The target is a polymerase nucleotidyl transferase domain-containing protein from Aminivibrio, possibly a single domain of it. The binder is an antibody Fv, with residues labelled heavy or light and numbered sequentially along each chain. All structures and outcomes here are predictions from a model, untested by experiment.

Target sequence: MTAQRPVEDKKTIFATLETVRNDLSTLGVVSIGLFGSFARGEQNDESDVDLLVEFEEEKRTFDNFMDLAFLLESLFGRKVEIITPEAMSPYILPTVLKEVELFHVAA

Starting binder: VH: QVQLQQPGAELVKPGASVKLSCKASGYTSDIDRIHWVKQRPGRGLEWIGRIASSIDLVAYNEKFKSKATLTVDKPSSTAYMALSSLTSADSAVYYCARFDYSLDRSEYYWGQGTTLTVSS VL: QAVVTQESALTTSPGETVTLTCRSSTGFSGLFYKPNWVQEKPDHLFTGLIGGDNKRAPGVPARFSGSLIGDKAALTITGGQTEDEAIYFCALQTTRYTVFGGGTKLTVL

Backbone model:
Amino acid sequence: MTAQRPVEDKKTIFATLETVRNDLSTLGVVSIGLFGSFARGEQNDESDVDLLVEFEEEKRTFDNFMDLAFLLESLFGRKVEIITPEAMSPYILPTVLKEVELFHVAA
Amino acid sequence: QVQLQQPGAELVKPGASVKLSCKASGYTSDIDRIHWVKQRPGRGLEWIGRIASSIDLVAYNEKFKSKATLTVDKPSSTAYMALSSLTSADSAVYYCARFDYSLDRSEYYWGQGTTLTVSS
Amino acid sequence: QAVVTQESALTTSPGETVTLTCRSSTGFSGLFYKPNWVQEKPDHLFTGLIGGDNKRAPGVPARFSGSLIGDKAALTITGGQTEDEAIYFCALQTTRYTVFGGGTKLTVL
């Protein structure tokens, strides 16, 4: 899967996340929420993938953030923007939560 | 506390290969997320790559992709960098390093470096 | 690839505050593109100082602090000591690579 075309829609994003559950668990990921243009179906060829990520508290480290971004960019063929609920503006977070679609690692 | 131990020196001939080691102690989990850095005399630092073997990811500086191979041996708690087709340009000090941080602390450790001399 | 630029040399005196700067041609935007600071003393003795915005490594004195404004990162040594005479490297770490600056030689007179 090293030469994949960029993901084109949220269905492909979630299918891809399913294939790497063990890696996500190793990185301490509890859940991944898709938001932004991909969640709304408004994405284009230039769109980044916007992700709201919850980590286990002891695994919320720089290395795990970087490795998650590296892993997902490689799999999606797109730039990935990762933010945690704690880092998101309280003004913006309620709006994001209305559109977010969740992937739970331990489902 | 984590310590990274490297041999002090290696002497090799042009055209040969060498495998540099970086042994971790004081890790509470498996050795991983090790960076490798090159320093030539009187010069700055060049990042070679970083290995995250737990998720099968290795990032390389493009300059070193055909020169260096990074691996980890978990049972011995040792990271390795293999350098191939050695030339005098590969003579340098090579460091391994571990770096991570969380909200309230950071981990930042460097090995003492291995001086590699490539001499005919 | 990004280019990371630092002053080549700075001079200070014991007890003075000095600030070393670091610029990236791509900036330090995003949550994961923060500068790292490393100290080199004689005989290749490297000590990691600061990661992230201002996360000091264990054992690093509180007189070392980091800051970030736009495309400019800074390492501030408040009340510098003679043992702070060293070369200081700034690094930009991204998801795919790390780039070091050329290093700043700090002389403490």

The site is mostly helical. It combines the target's acidic D63, D67 and E73 with its hydrophobic F62, F65, M66, F70 and L71, and extends to D23, T26 and L27. Each design is made from, and compared with, the baseline: the best binder so far, initially the starting one.

## Design 1: heavy R50D

Q: What happens when heavy R50D replaces a positive charge in CDR-H2 with a negative one?

A: The mutation is predicted to impair binding severely and is dropped. Heavy R50 forms salt bridges with target D63 and D67, whereas the mutant has no reliable pose. Aspartate probably trades attraction to these carboxylates for repulsion.

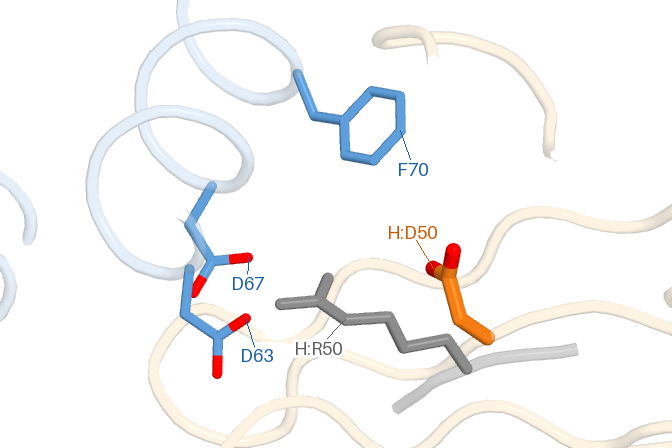
Heavy R50D with target D63, D67 and F70, showing the old side chain in gray, the new one in orange and the target's residues in blue. Each close-up shows one of several predicted models, with close polar atoms joined by dashes; only those that persist from model to model count as bonds in the text.

## Design 2: light D53N

Q: What does light D53N, in CDR-L2, do?

A: Predicted affinity increases, and this becomes the baseline. Neither residue contacts the target consistently. Elsewhere, heavy R33 gains a salt bridge to target D63, and light F32 moves from target M66 toward T61 and F62, while heavy I55 loses target T26 and heavy D100 loses its hydrogen bond to target T61. Removing a negative charge may suit an acidic site, but no direct contact explains the gain.

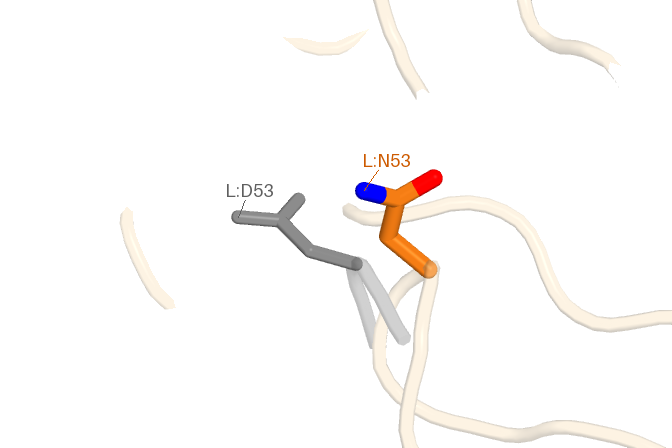
Light D53N, with no target residue near enough to draw.

## Design 3: heavy F99I and Y101N, light T95H

Q: How do heavy F99I, heavy Y101N and light T95H fare together in the CDR3 loops?

A: They are predicted to improve binding, and all three enter the baseline. Both heavy-chain aromatics give up packing on target F62, along with a backbone hydrogen bond from position 101. Heavy I99 only grazes target D63, but heavy N101 hydrogen-bonds to it through side chain and backbone.

Light H95 keeps threonine's contacts with target M66 and A69, reaches F70 and hydrogen-bonds to E73. Its polar ring plausibly suits a spot where hydrophobic surface meets an acid. The gain comes despite heavy R50 and R98 losing salt bridges to target D63, and no single mutation can be credited.

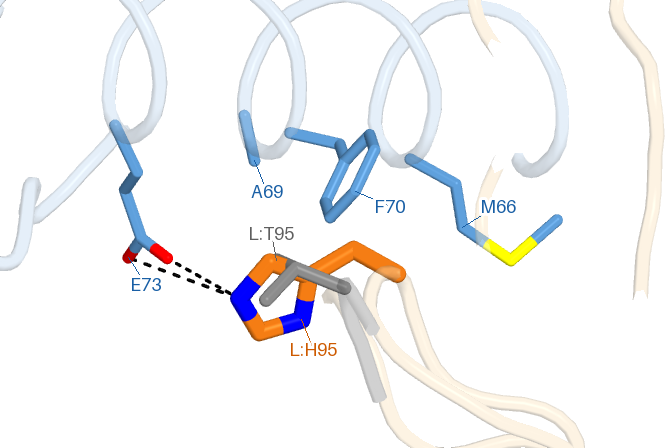
Light T95H with target M66, A69, F70 and E73.

## Design 4: light R96K

Q: What follows from exchanging one basic residue for another in CDR-L3, with light R96K?

A: The exchange is predicted to be neutral, so the baseline stands. Lysine still lies against target F70 but lacks arginine's salt bridge to target E73. That bridge appears dispensable, perhaps because light H95 also engages the glutamate.

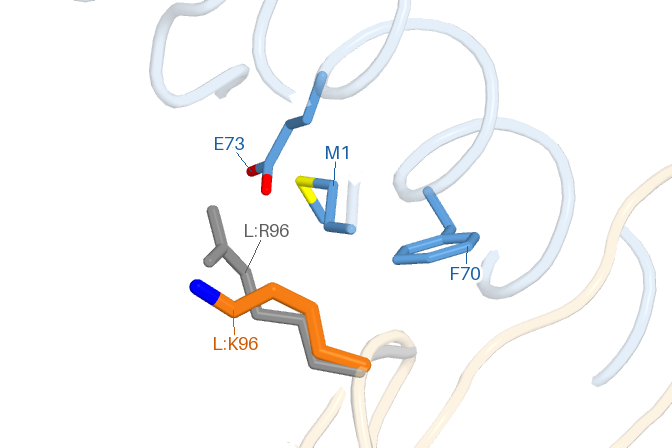
Light R96K with target M1, F70 and E73.

## Design 5: heavy R33T, light F32Q and H95N

Q: What is the effect of combining heavy R33T, light F32Q and light H95N?

A: Predicted affinity decreases sharply, and none is kept. In CDR-H1, heavy T33 offers target D67 a hydrogen bond in place of a salt bridge and loses the bond to target N64. In CDR-L1, light Q32 retains target F65 but exchanges A69 and I82 for hydrogen bonds to T84. Light N95 touches only target A69, and the whole pose shifts. The new polar contacts seem poor compensation for lost charge pairing and ring packing, though each mutation's share is unknown.

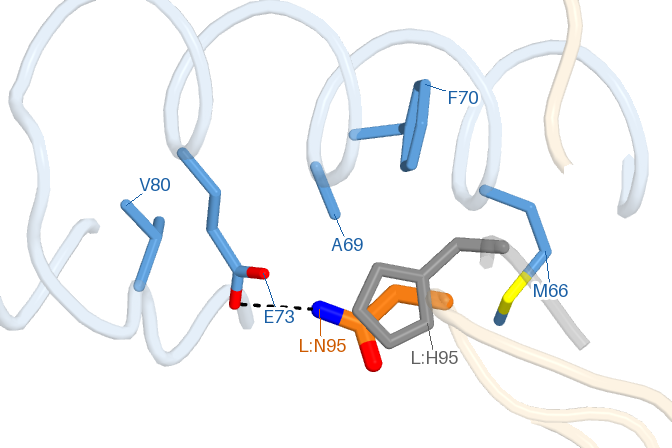
Light H95N with target M66, A69, F70, E73 and V80.

## Design 6: light Y33F

Q: Does removing a hydroxyl from CDR-L1 with light Y33F matter?

A: Predicted binding is essentially unchanged, and tyrosine stays. Neither ring holds a consistent target contact, so the hydroxyl probably contributes little. Nearby, light L31 loses contact with target F65 at no evident cost.

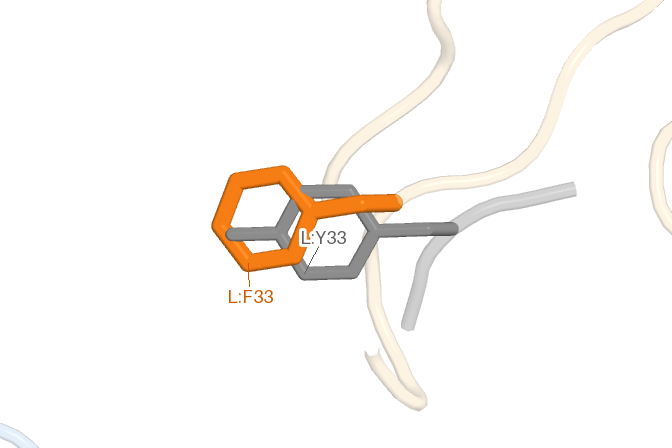
Light Y33F, with no target residue in drawing range.

## Design 7: light F32V, K34R and T94R

Q: How does the binder respond to light F32V, K34R and T94R?

A: The set is expected to hurt badly and is discarded. Light V32 touches target F62 and F65 but misses A69 and I82, which phenylalanine reaches. Light R34 rests on target F62 as lysine does, and light R94, like threonine, only brushes target M66. Lost aromatic coverage is a plausible cause, but either arginine could also be responsible.

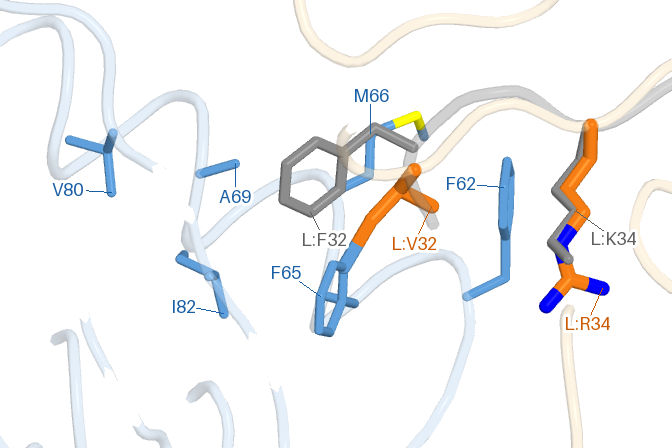
Light F32V and K34R with target F62, F65, M66, A69, V80 and I82.

## Design 8: light L31K

Q: What comes of placing a lysine in CDR-L1 with light L31K?

A: It is predicted to be neutral and is not adopted. Lysine preserves leucine's packing on target F65, adds packing on I82 and hydrogen-bonds to that residue's backbone. Light F32 meanwhile loses target I82, so the gain and loss may cancel.

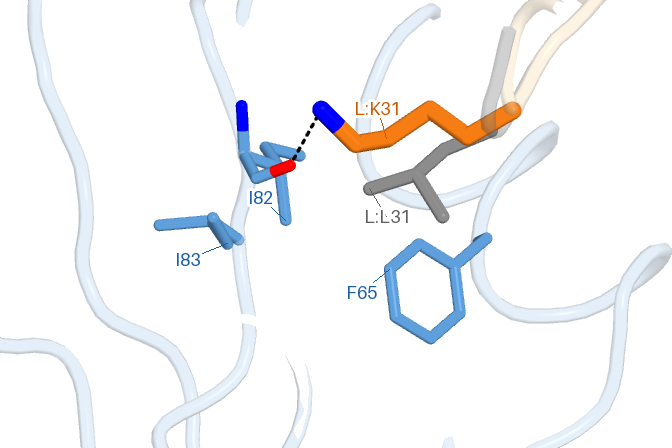
Light L31K with target F65, I82 and I83.

## Design 9: heavy A52N

Q: What does heavy A52N, in CDR-H2, change?

A: It is expected to help and joins the baseline. Alanine scarcely reaches target D67, while asparagine packs against it and forms a hydrogen bond. An amide can donate to a carboxylate without bringing negative charge, which likely explains the benefit. Heavy I55 gives up its contact with target D67, and light F32 gains target M66.

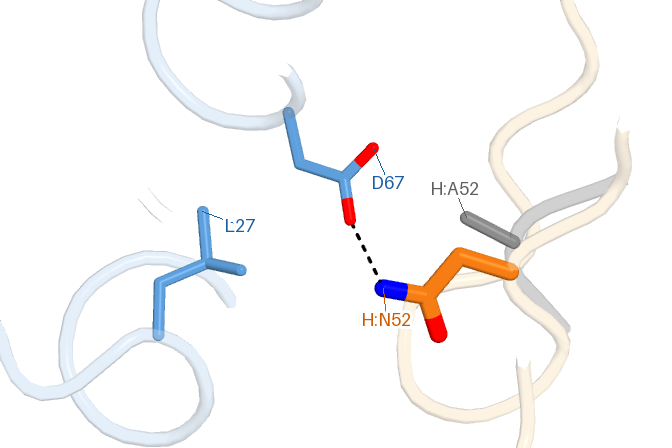
Heavy A52N with target L27 and D67.

## Design 10: heavy S54I and L57I, light F32M

Q: Where do heavy S54I, heavy L57I and light F32M lead?

A: Together they are predicted to be strongly deleterious, and the baseline is retained. In CDR-H2, heavy I54 packs on target T26, which serine hardly touches, but heavy I57 loses target L71 while keeping D67 and F70. Light M32 keeps target F65 and A69 but loses M66 and I82. All three replacements are hydrophobic, which suggests that shape matters too, although their effects cannot be separated.

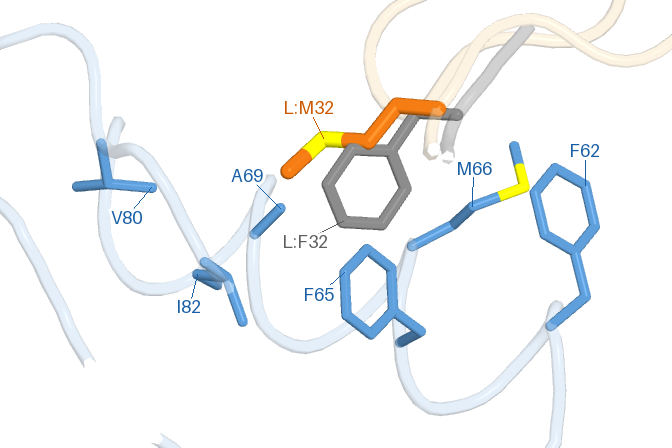
Light F32M with target F62, F65, M66, A69, V80 and I82.

## Design 11: light S29V

Q: What results from light S29V in CDR-L1?

A: Predicted affinity decreases, so serine remains. Neither residue contacts the target steadily, yet light F32 loses its packing on target M66, A69 and I82, while light H95 adds packing on target E73. The branched valine may alter the loop that positions the phenylalanine.

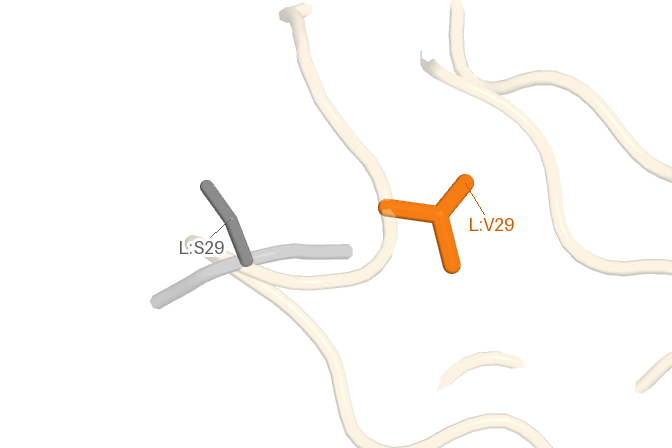
Light S29V, with the old binder laid onto the new pose and no target residue close enough to show.

## Design 12: heavy S102G

Q: How does removing a CDR-H3 side chain with heavy S102G play out?

A: No real change in binding is predicted, and the mutation is set aside. Serine and glycine both just skim target T61, so there seems little to lose. Heavy N101 picks up contact with target F62 without apparent benefit.

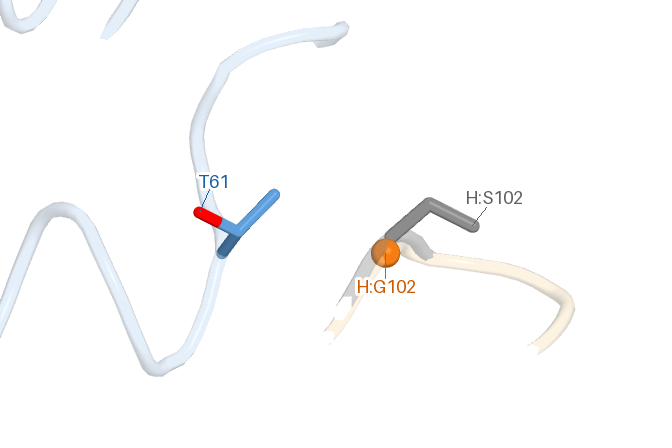
Heavy S102G with target T61.

## Design 13: heavy N52D

Q: What if heavy N52D turns the amide into an acid?

A: This is predicted to impair binding, so asparagine stays. Aspartate still packs on target D67, but the hydrogen bond gives way to adjacent negative charges. Light F32 also loses target M66. Since asparagine outperforms both alanine and the similarly sized aspartate, its advantage probably comes from being an uncharged hydrogen-bond donor.

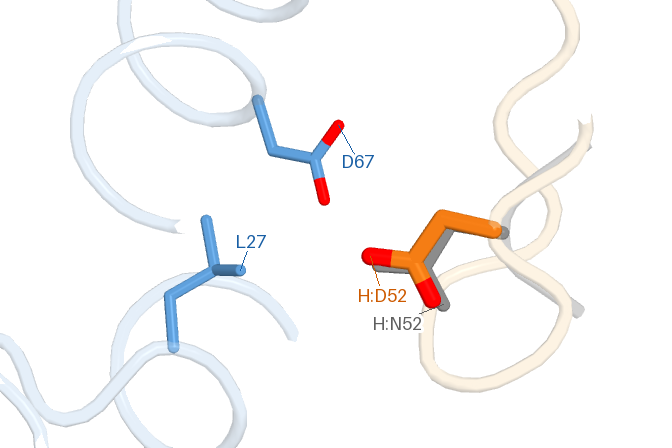
Heavy N52D with target L27 and D67.

## Design 14: light T94Y

Q: What does an aromatic ring do in CDR-L3, introduced by light T94Y?

A: It is expected to hurt greatly and is rejected. Threonine lightly touches target M66, while tyrosine finds no stable target contact, and neighboring light H95 loses target M66 and A69. A bulky residue here may disturb the loop, which would also fit the arginine in design 7, though that came with other mutations.

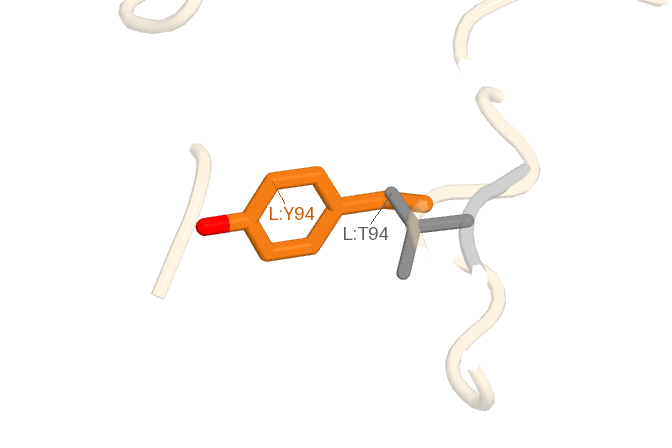
Light T94Y, with no target residue near enough to appear.

## Design 15: heavy L103V

Q: What happens when heavy L103V shortens a CDR-H3 side chain?

A: Predicted affinity holds about level, and leucine is retained. Leucine packs on target T61, whereas valine packs on target E58. This edge of the interface seems to accept either arrangement.

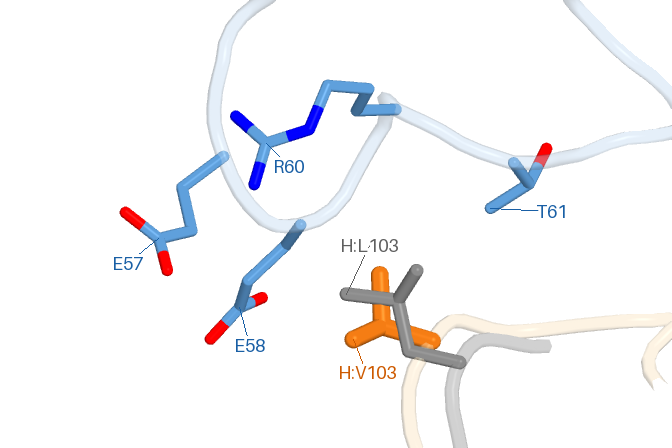
Heavy L103V with target E57, E58, R60 and T61.

## Design 16: light G52I

Q: How does adding a side chain to CDR-L2 with light G52I turn out?

A: The mutation is predicted to be neutral and is not carried forward. Isoleucine packs on target F62, which glycine only grazes, and heavy N101 gains the same contact. However, light Q93 loses target F62 and light F32 loses target I82, so packing appears to be merely redistributed.

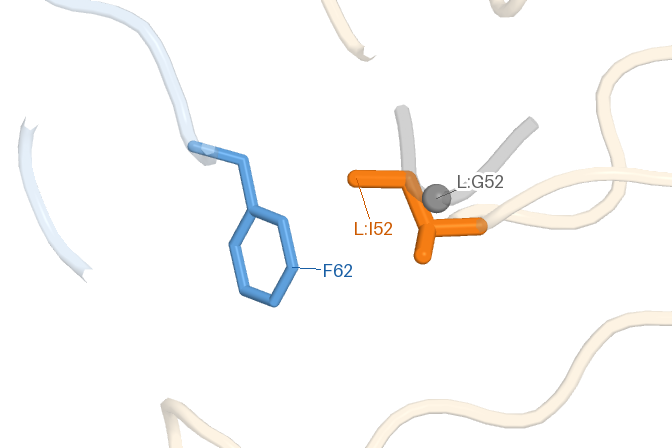
Light G52I with target F62.

## What the target wants

The best binder is design 9, carrying heavy A52N, F99I and Y101N with light D53N and T95H. Its modelled interface is confident, and it is predicted to bind far better than the starting Fv.

Final binder: VH: QVQLQQPGAELVKPGASVKLSCKASGYTSDIDRIHWVKQRPGRGLEWIGRINSSIDLVAYNEKFKSKATLTVDKPSSTAYMALSSLTSADSAVYYCARIDNSLDRSEYYWGQGTTLTVSS VL: QAVVTQESALTTSPGETVTLTCRSSTGFSGLFYKPNWVQEKPDHLFTGLIGGNNKRAPGVPARFSGSLIGDKAALTITGGQTEDEAIYFCALQTHRYTVFGGGTKLTVL

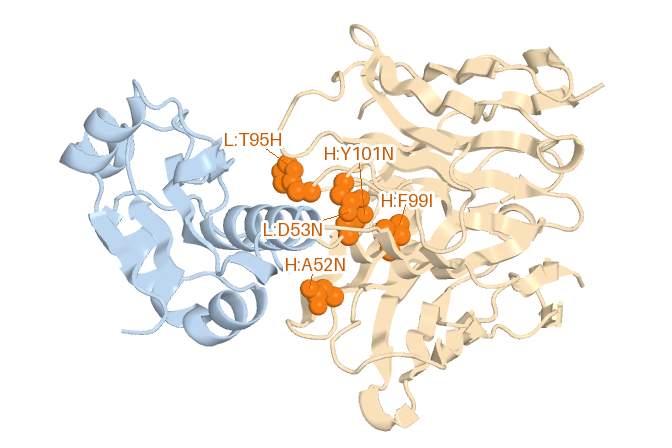
The final complex, with the target in pale blue, the binder in pale orange and side chains that differ from the start as orange spheres.

The predictions favor positive charges and hydrogen-bond donors facing target D63 and D67: arginine at heavy 33 and 50, and asparagine at heavy 52 and 101. The hydrophobic surface is met by light F32 across target F65, M66, A69 and I82, and by heavy L57 on target F70 and L71. Light H95 links that surface to target E73, while light K34 and Q93 cover target F62. The preferences at heavy 33, 57 and 101 and light 32 and 95 rest on combined mutations and are less certain.

There appears to be latitude at light 31, 33, 52 and 96 and heavy 102 and 103. The predictions argue against acids at heavy 50, heavy 52 and light 53, bulk at light 94, and valine at light 29, which seems to loosen the packing of light F32.